# A nanobody against a Caenibius DUF305 domain-containing protein

The surface that this nanobody covers on the DUF305 domain-containing protein of Caenibius is formed by two helical stretches and their adjoining loops. Aliphatic side chains lie among glutamines and serines, offering both nonpolar contact and hydrogen bonds.

Target sequence: MNCTPVRPAFISLTLLAGLTACTSTSDRYPSLAIRDAERAYASGAFDSHPTPPPAPVELSAALVQKLSQLQGQAQQAHHAFLAAAPRTRTLVNSARGSAIASDSWVAAQIGISGLEAHRNRAMVAMADLDALLLQTEIEGGAREAVQQAHTAVDSMIHEEDSVLSSLKGQLQQ

Starting nanobody: QVQLVESGGGLVQAGGSLRLSCAASGSLSSSSIMGWYRQAPGKQRELVAAIATNGYTAYADSVKGRFTLSRDNAKNTVYLQMNSLKPEDTAVYYCNVFDRGNYWGQGTQVTVSS

Backbone model:
């Protein structure tokens, strides 16, 4: 049984009624319907009620607070990474040339794993910043700030990756 | 690196006014956000007001209509005019700059006596 073959010539447009899905021009308006919801307004509420005043020039307070929290989380993780890096570097230097699973090699690996844990906390903030970029691309004023935060945290993570790559390479010598 | 210099705090009676200012040193990008947070004893730091270079502002609900934030982009300075002050506005007020990093001032005490 073929559900698609229906595309008669005079309605070349298809049915995808399925459409469908697509189509969804449904009139379900959105809510139109909307009455609810603001839906009412899709039905012409504009005409039956005074034109709303122009939207004020606003920044989302929730977004500004979230950006501060995420940047702070990334900075905290980065500072913890940098604070732990000198000791881990000492452990790696002491373990150069040691056999795998020797005590000194294990101590160096534990140090490296500790640095990776700090980096992973910064990555959590990065993931949330990625999500915010999708939400704020149309919000006034804040989109550039989210982009800046993303770039700043990305720079922290690249620095951390460089340190980790160097330490891991030294330990494998 | 951005350094922030705050001024204008102090003691005032309820119903009074104060004006805080904060000047940022160094270059700020066109996407920077400047503003103020506050922290009362025993509470978490909360946003008071923020303003982008294009003039878009955010205010905490508790200060809307009483506080006005303005920004001078040429001086990298932000001003918070606080009117109709209430005892619950008592806090340390921190200047904040969000510009490829999150920079904080040392804080200035605002005390509103009843």

Every structure and binding outcome described here comes from computation, and none from experiment. Residues are numbered sequentially along each chain, without an antibody numbering scheme.

At the start, the binder's CDR1 meets target Glu144, Ala145 and Gln148, while CDR2 runs along the loop around target Leu59. Framework Leu47 rests against target Ala61, Val64 and Gln65, and CDR3 spans both helices. Each round mutates the working design, the best sequence found up to that point.

## Round 1: F98L

The predicted consequence of F98L is much stronger binding. In CDR3, Phe98 lies against target Leu67, Gln71, Ala145 and Ala149, whereas leucine settles against Leu67 and Ser68. A smaller side chain may let the binder sit more comfortably against the helices. F98L enters the working design.

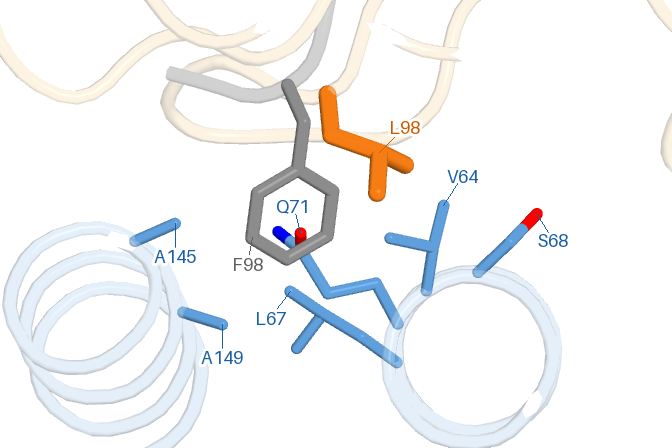
F98L beside target Leu67, Ser68, Gln71 and Ala145, with the old side chain gray, the new one orange and target residues blue. In every panel, a dashed line is a polar contact in that particular model; only those that persist from model to model count as bonds in the text.

## Round 2: L98N

The L98N variant is predicted to bind on par with the working design. Asparagine keeps the contact with target Leu67 and trades the one with Ser68 for a hydrogen bond to Gln71. Since leucine and asparagine are similar in size, bulk seems to matter more here than hydrophobicity. Leu98 stays.

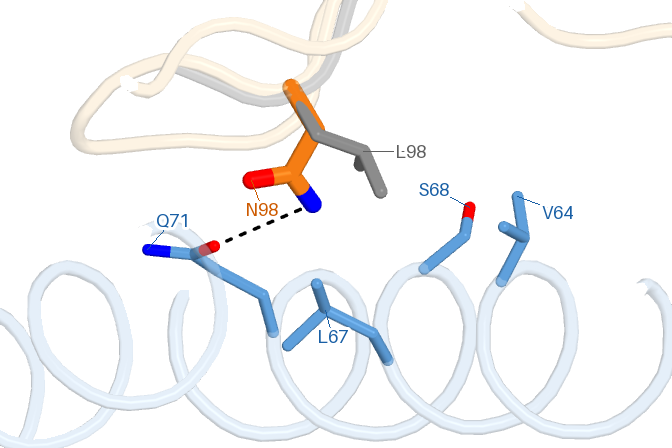
L98N beside target Val64, Leu67, Ser68 and Gln71.

## Round 3: S32D+N102S

When introduced together, S32D+N102S severely impair predicted binding. Beforehand, binder Ser32 only grazes target Gln148, while binder Asn102 hydrogen-bonds to the side chain and backbone of target Ser68. The variant cannot be placed reliably on the target. Serine may be too short to replace Asn102, but the new aspartate could also be responsible. Neither is kept.

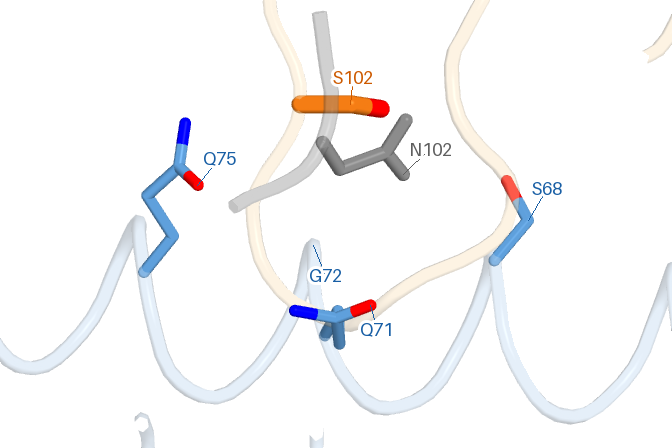
N102S, laid onto the earlier design's pose, near target Ser68, Gln71, Gly72 and Gln75.

## Round 4: R100D

Incorporating R100D is expected to boost affinity. Either residue at this CDR3 position only skims target Gln71, Gln148 and Ala152, so direct contacts do not explain the gain. Elsewhere, binder Ala52 meets target Leu59 and the backbone of binder Asp99 bonds to target Gln71, while binder Tyr56 leaves target Gly141. The change in size or charge may reseat the binder. R100D is carried forward.

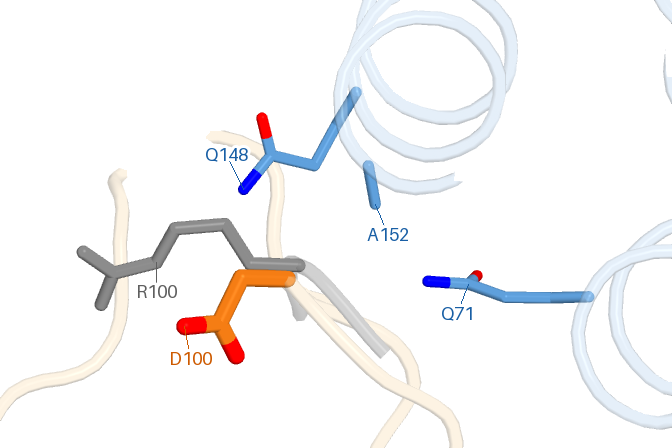
R100D near target Gln71, Gln148 and Ala152, with the old binder laid onto the new pose.

## Round 5: G55K

Swap in G55K and the modelled binder holds about as well as the working design. Neither glycine nor lysine at this CDR2 position makes a lasting target contact, so the added charge probably faces solvent. Gly55 remains.

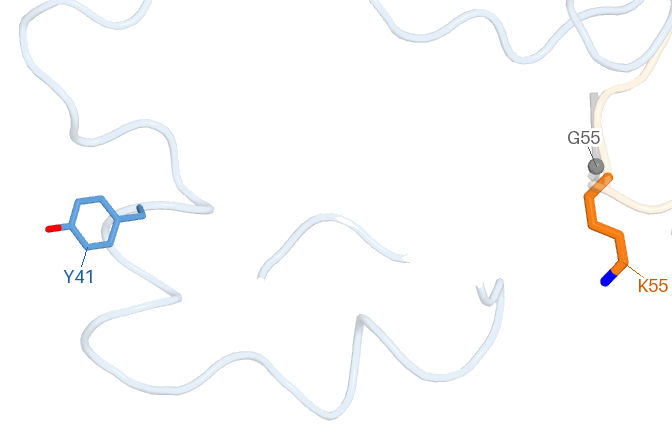
G55K shown with target Tyr41.

## Round 6: S31G+Y56S

For predicted binding, S31G+Y56S is beneficial. Binder Ser31 had rested against target Glu144 and binder Tyr56 against target Val57, and their smaller replacements make only glancing contact. Binder Ala58 now reaches target Ser60, and the backbone of binder Asp99 bonds to target Gln148, while binder Ala52 and Thr57 loosen their hold on target Leu59.

Trimming these side chains may allow a better overall seating, though neither mutation can be credited alone. Both join the working design.

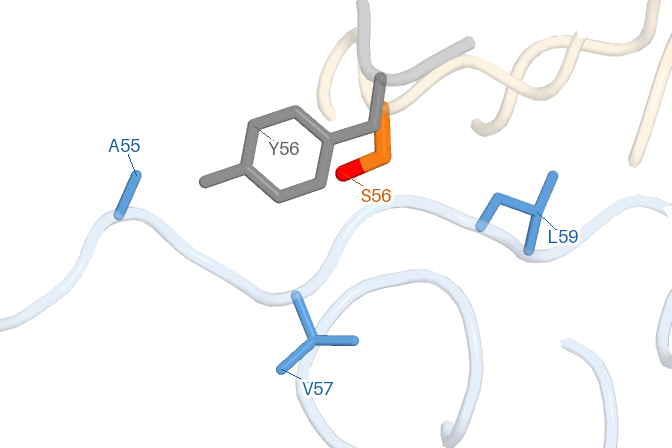
Y56S beside target Ala55, Val57 and Leu59.

## Round 7: N102Y

N102Y results in weaker computed binding. Tyrosine lies against target Ser68 and Gly72 and keeps the backbone bond to Gln75, but asparagine's hydrogen bonds to Ser68 vanish. The ring's contact apparently fails to repay the loss of a well-placed amide. Asn102 is retained.

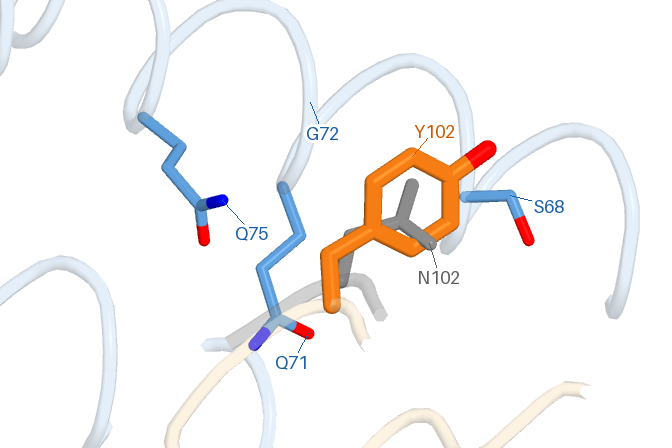
N102Y beside target Ser68, Gln71, Gly72 and Gln75.

## Round 8: T57I+A58Y

With T57I+A58Y, predicted affinity is about level with the working design. Binder position 57 stays marginal to the interface, and Tyr58 touches target Leu59 and Ala61 where alanine touched Leu59 and Ser60. Binder Ser56 gains a hydrogen bond to the backbone of target Val57, while binder Asp99 loses its backbone bond to target Gln148. These exchanges may cancel, and the pair is not adopted.

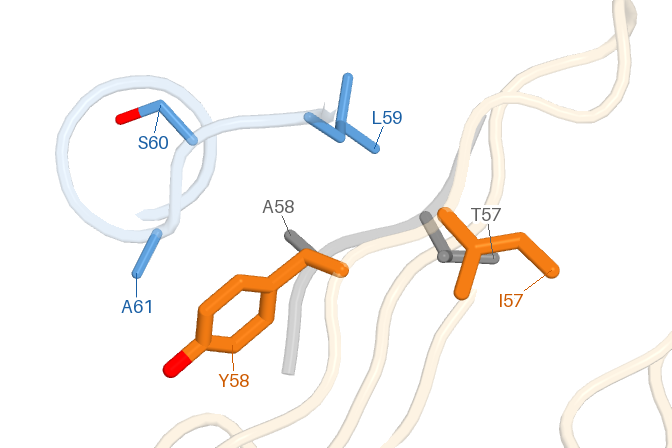
T57I+A58Y beside target Leu59, Ser60 and Ala61.

## Round 9: N54H

Placed in this binder, N54H has little effect on modelled binding. Asn54 brushes target Gly140 and Gly141, whereas histidine hydrogen-bonds to Glu144. A bond at the rim of an interface often just replaces one to water, which may be the case here. Asn54 stays.

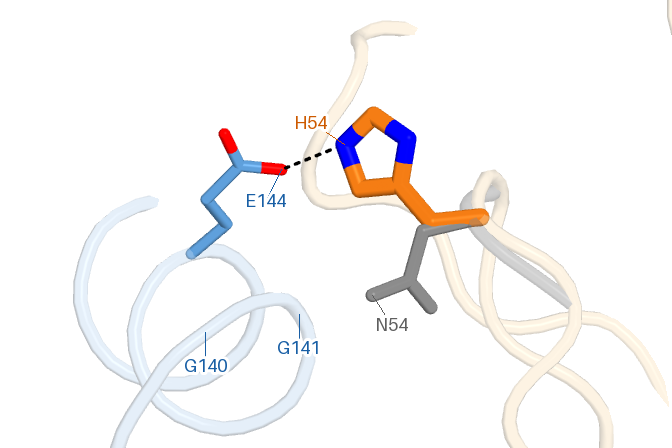
N54H near target Gly140, Gly141 and Glu144.

## Round 10: A50Y

Incorporating A50Y is predicted to reduce affinity sharply. Both alanine and tyrosine contact target Val64, so the contacts alone give no explanation. Plausibly a space that suits a methyl group cannot take an aromatic ring without strain. Ala50 is kept.

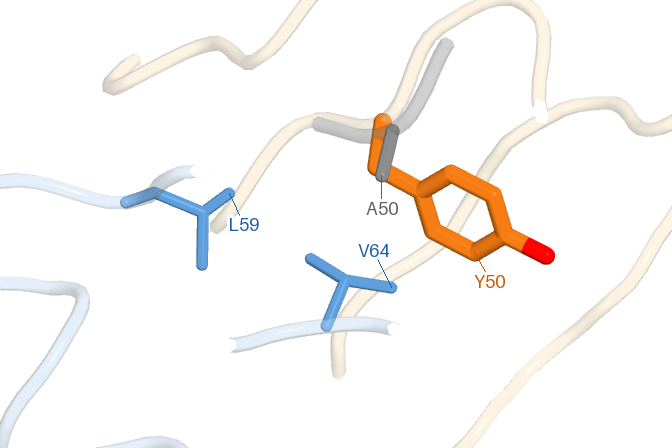
A50Y beside target Leu59 and Val64.

## Round 11: I33R+Y59S

Swap in I33R+Y59S and the nanobody ends up a far weaker predicted binder. In the working design, binder Ile33 nestles among target Leu59, Val64 and Ala145, while binder Tyr59 hardly reaches target Ala61. No dependable bound arrangement emerges for the variant. A charge forced into that nonpolar patch is a likely cause, although loss of the tyrosine may contribute. Both mutations are dropped.

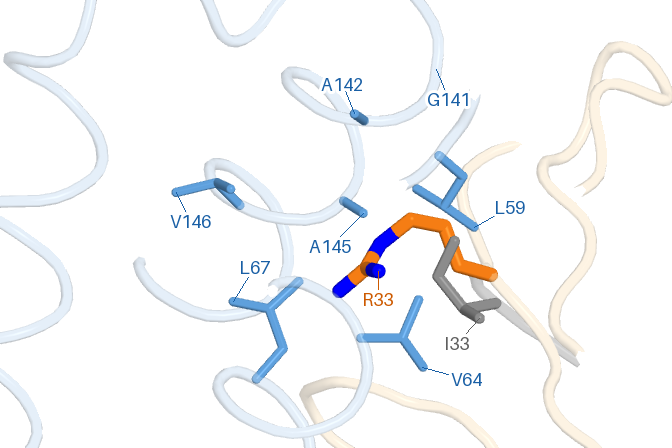
I33R, laid onto the earlier design's pose, among target Leu59, Val64, Leu67 and Ala145.

## Round 12: I51T

For binding to the target, I51T is computed to be of little consequence. Isoleucine and threonine alike make only faint contact with target Leu59, suggesting that a smaller branched residue gives up little. The working design keeps Ile51.

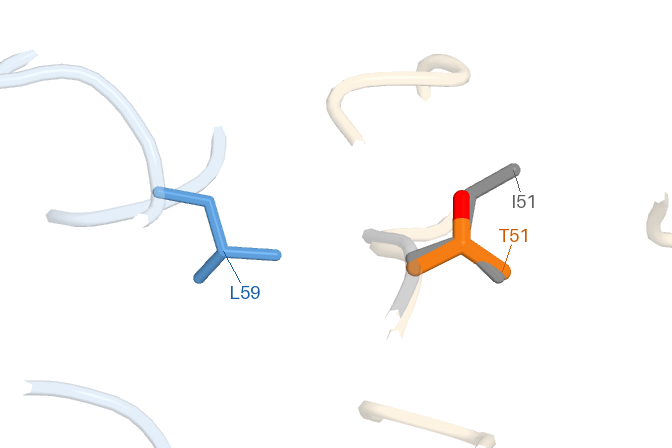
I51T near target Leu59.

## Round 13: S56F+N102S

The expected consequence of S56F+N102S is greatly weakened binding. Phe56 gains contact with target Val57 and Leu59, and binder Thr57 regains its backbone pairing with that leucine. Ser102 keeps the backbone bond to target Gln75 but loses the bonds to Ser68. That loss echoes round 7 and may well be to blame, but renewed bulk at position 56 could also hurt. The pair is set aside.

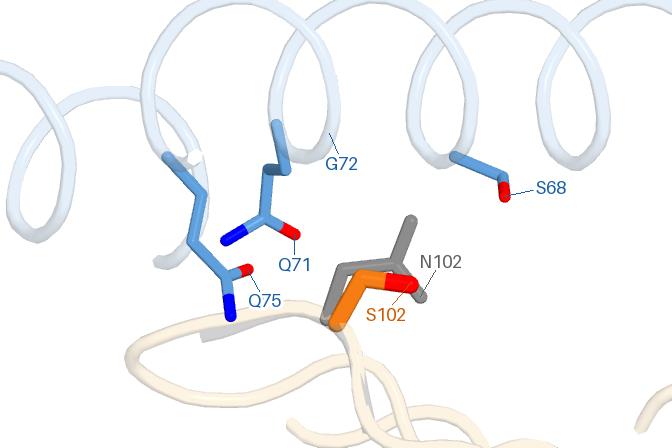
N102S beside target Ser68, Gln71, Gly72 and Gln75.

## Round 14: A50T+G101S

The A50T+G101S variant is predicted to bind far more loosely than the working design. Binder Ala50 had touched target Val64, with binder Gly101 at the fringe of target Gln71 and Gln75. The new complex is too uncertain for its contacts to be read. Threonine may crowd the valine, or serine may restrict a CDR3 turn that needs glycine. Neither is carried forward.

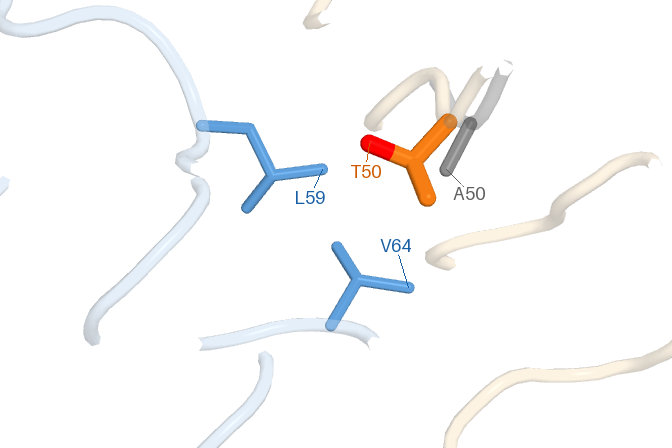
A50T, laid onto the earlier design's pose, beside target Leu59 and Val64.

## Round 15: I33L+D99L

When introduced into this binder, I33L+D99L impairs predicted binding. Leu33 holds target Val64 but lets go of Leu59 and Ala145. Leu99 keeps the backbone bond to target Gln71 and loses aspartate's hydrogen bonding to Gln148. New contacts from binder Leu47 and Ser56 seem not to compensate, and either mutation could carry the cost. The working design is unchanged.

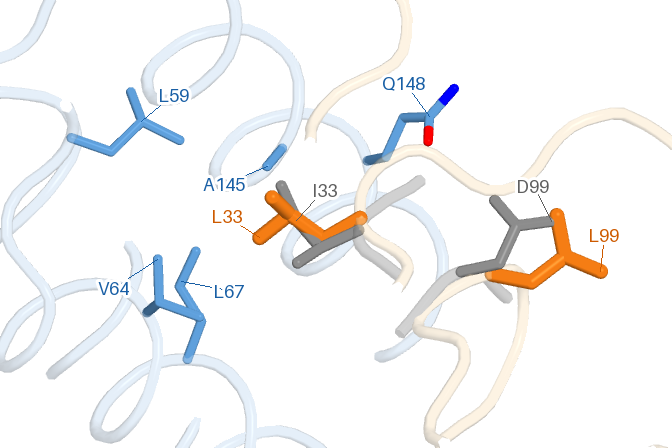
I33L+D99L with target Leu59, Val64, Ala145 and Gln148.

## Round 16: G31K

Incorporating G31K is not expected to alter affinity appreciably. Lysine lies along target Glu144 and Gln148, which glycine scarcely reaches, while binder Ala58 loses contact with target Ser60. Ordering a flexible, exposed side chain may cost as much as its contacts return. Gly31 stays.

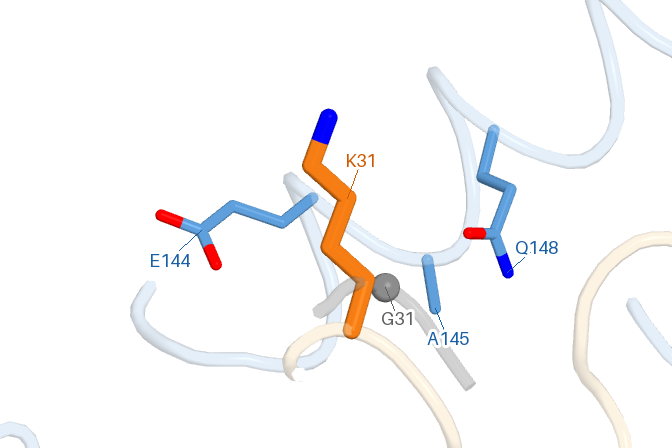
G31K beside target Glu144, Ala145 and Gln148.

## Round 17: I51W

Swap in I51W and the computed binding becomes much weaker. Ile51 has only a slight contact with target Leu59, and the variant finds no convincing position on the target. This residue usually points into a nanobody's own core, so tryptophan may distort CDR2 where the smaller threonine fits. Ile51 remains.

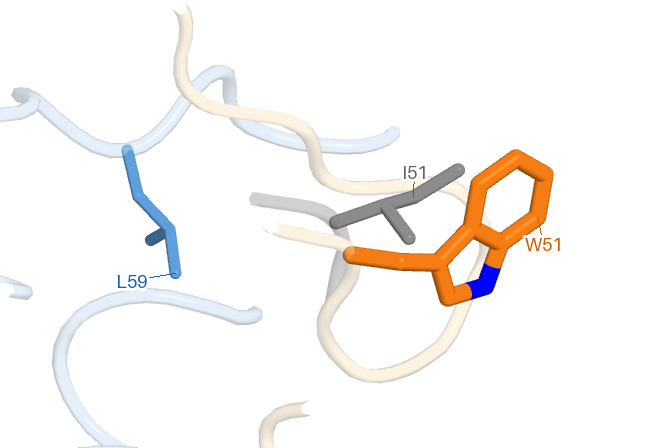
I51W shown with target Leu59.

## Round 18: I33L+D99G

For predicted binding, I33L+D99G is harmful. Leu33 touches target Val64 and Ala145 but again misses Leu59. Gly99 keeps the bond to target Gln71 and gains a backbone bond with Ala149, yet gives up Gln148. Binder Ala50 also slips off target Val64. This round shares both I33L and the loss of Gln148 bonding with round 15, so the two causes cannot be separated. The pair is not kept.

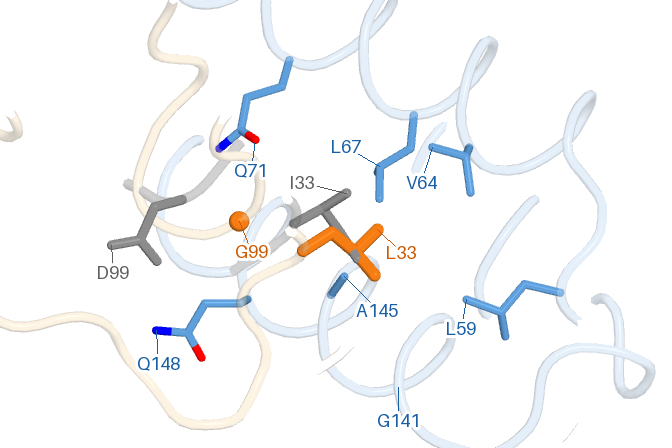
I33L+D99G with target Leu59, Val64, Gln71, Ala145 and Gln148.

## The resulting design: S31G+Y56S+F98L+R100D

The best design overall carries S31G+Y56S+F98L+R100D. It is predicted to bind far better than the starting nanobody, and its interface is modelled with confidence.

Final sequence: QVQLVESGGGLVQAGGSLRLSCAASGSLSSGSIMGWYRQAPGKQRELVAAIATNGSTAYADSVKGRFTLSRDNAKNTVYLQMNSLKPEDTAVYYCNVLDDGNYWGQGTQVTVSS

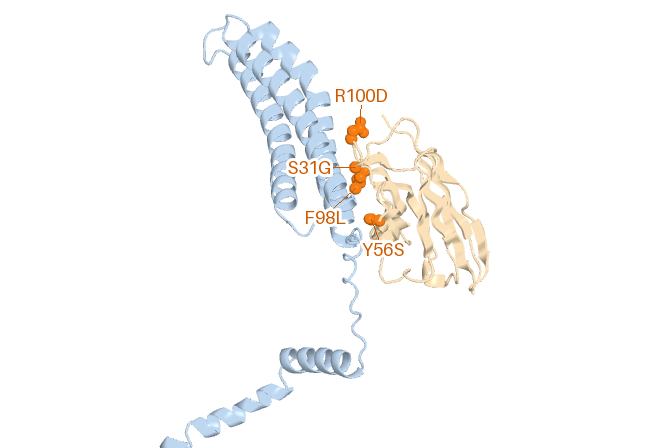
The whole final complex, with the target pale blue, the binder pale orange and side chains that differ from the start as orange spheres.

## What this target wants from a binder

The predictions favor compact side chains over the target's nonpolar patch. Binder Ile33, Leu47, Ala50 and Ala58 together cover target Leu59, Ala61, Val64 and Ala145. Against target Leu67, binder position 98 does best with a medium-sized residue, either leucine or asparagine.

They also favor keeping the hydrogen bonds of CDR3, from Asn102 to target Ser68 and, less certainly, from Asp99 to target Gln148. Aspartate is preferred to arginine at binder position 100, and small residues at 31 and 56 are favored as a pair, although 31 also accepts lysine. The mutations tried at 54, 55, 57 and 58 bring no clear predicted gain, even where they add contacts.

The models argue against large aromatic residues at binder positions 50, 51, 98 and 102. Arginine or leucine at 33, threonine at 50, leucine or glycine at 99 and serine at 102 are also suspect, though each appears only alongside another mutation. On this surface, predicted affinity appears to depend more on snug fit and well-placed hydrogen bonds than on added bulk.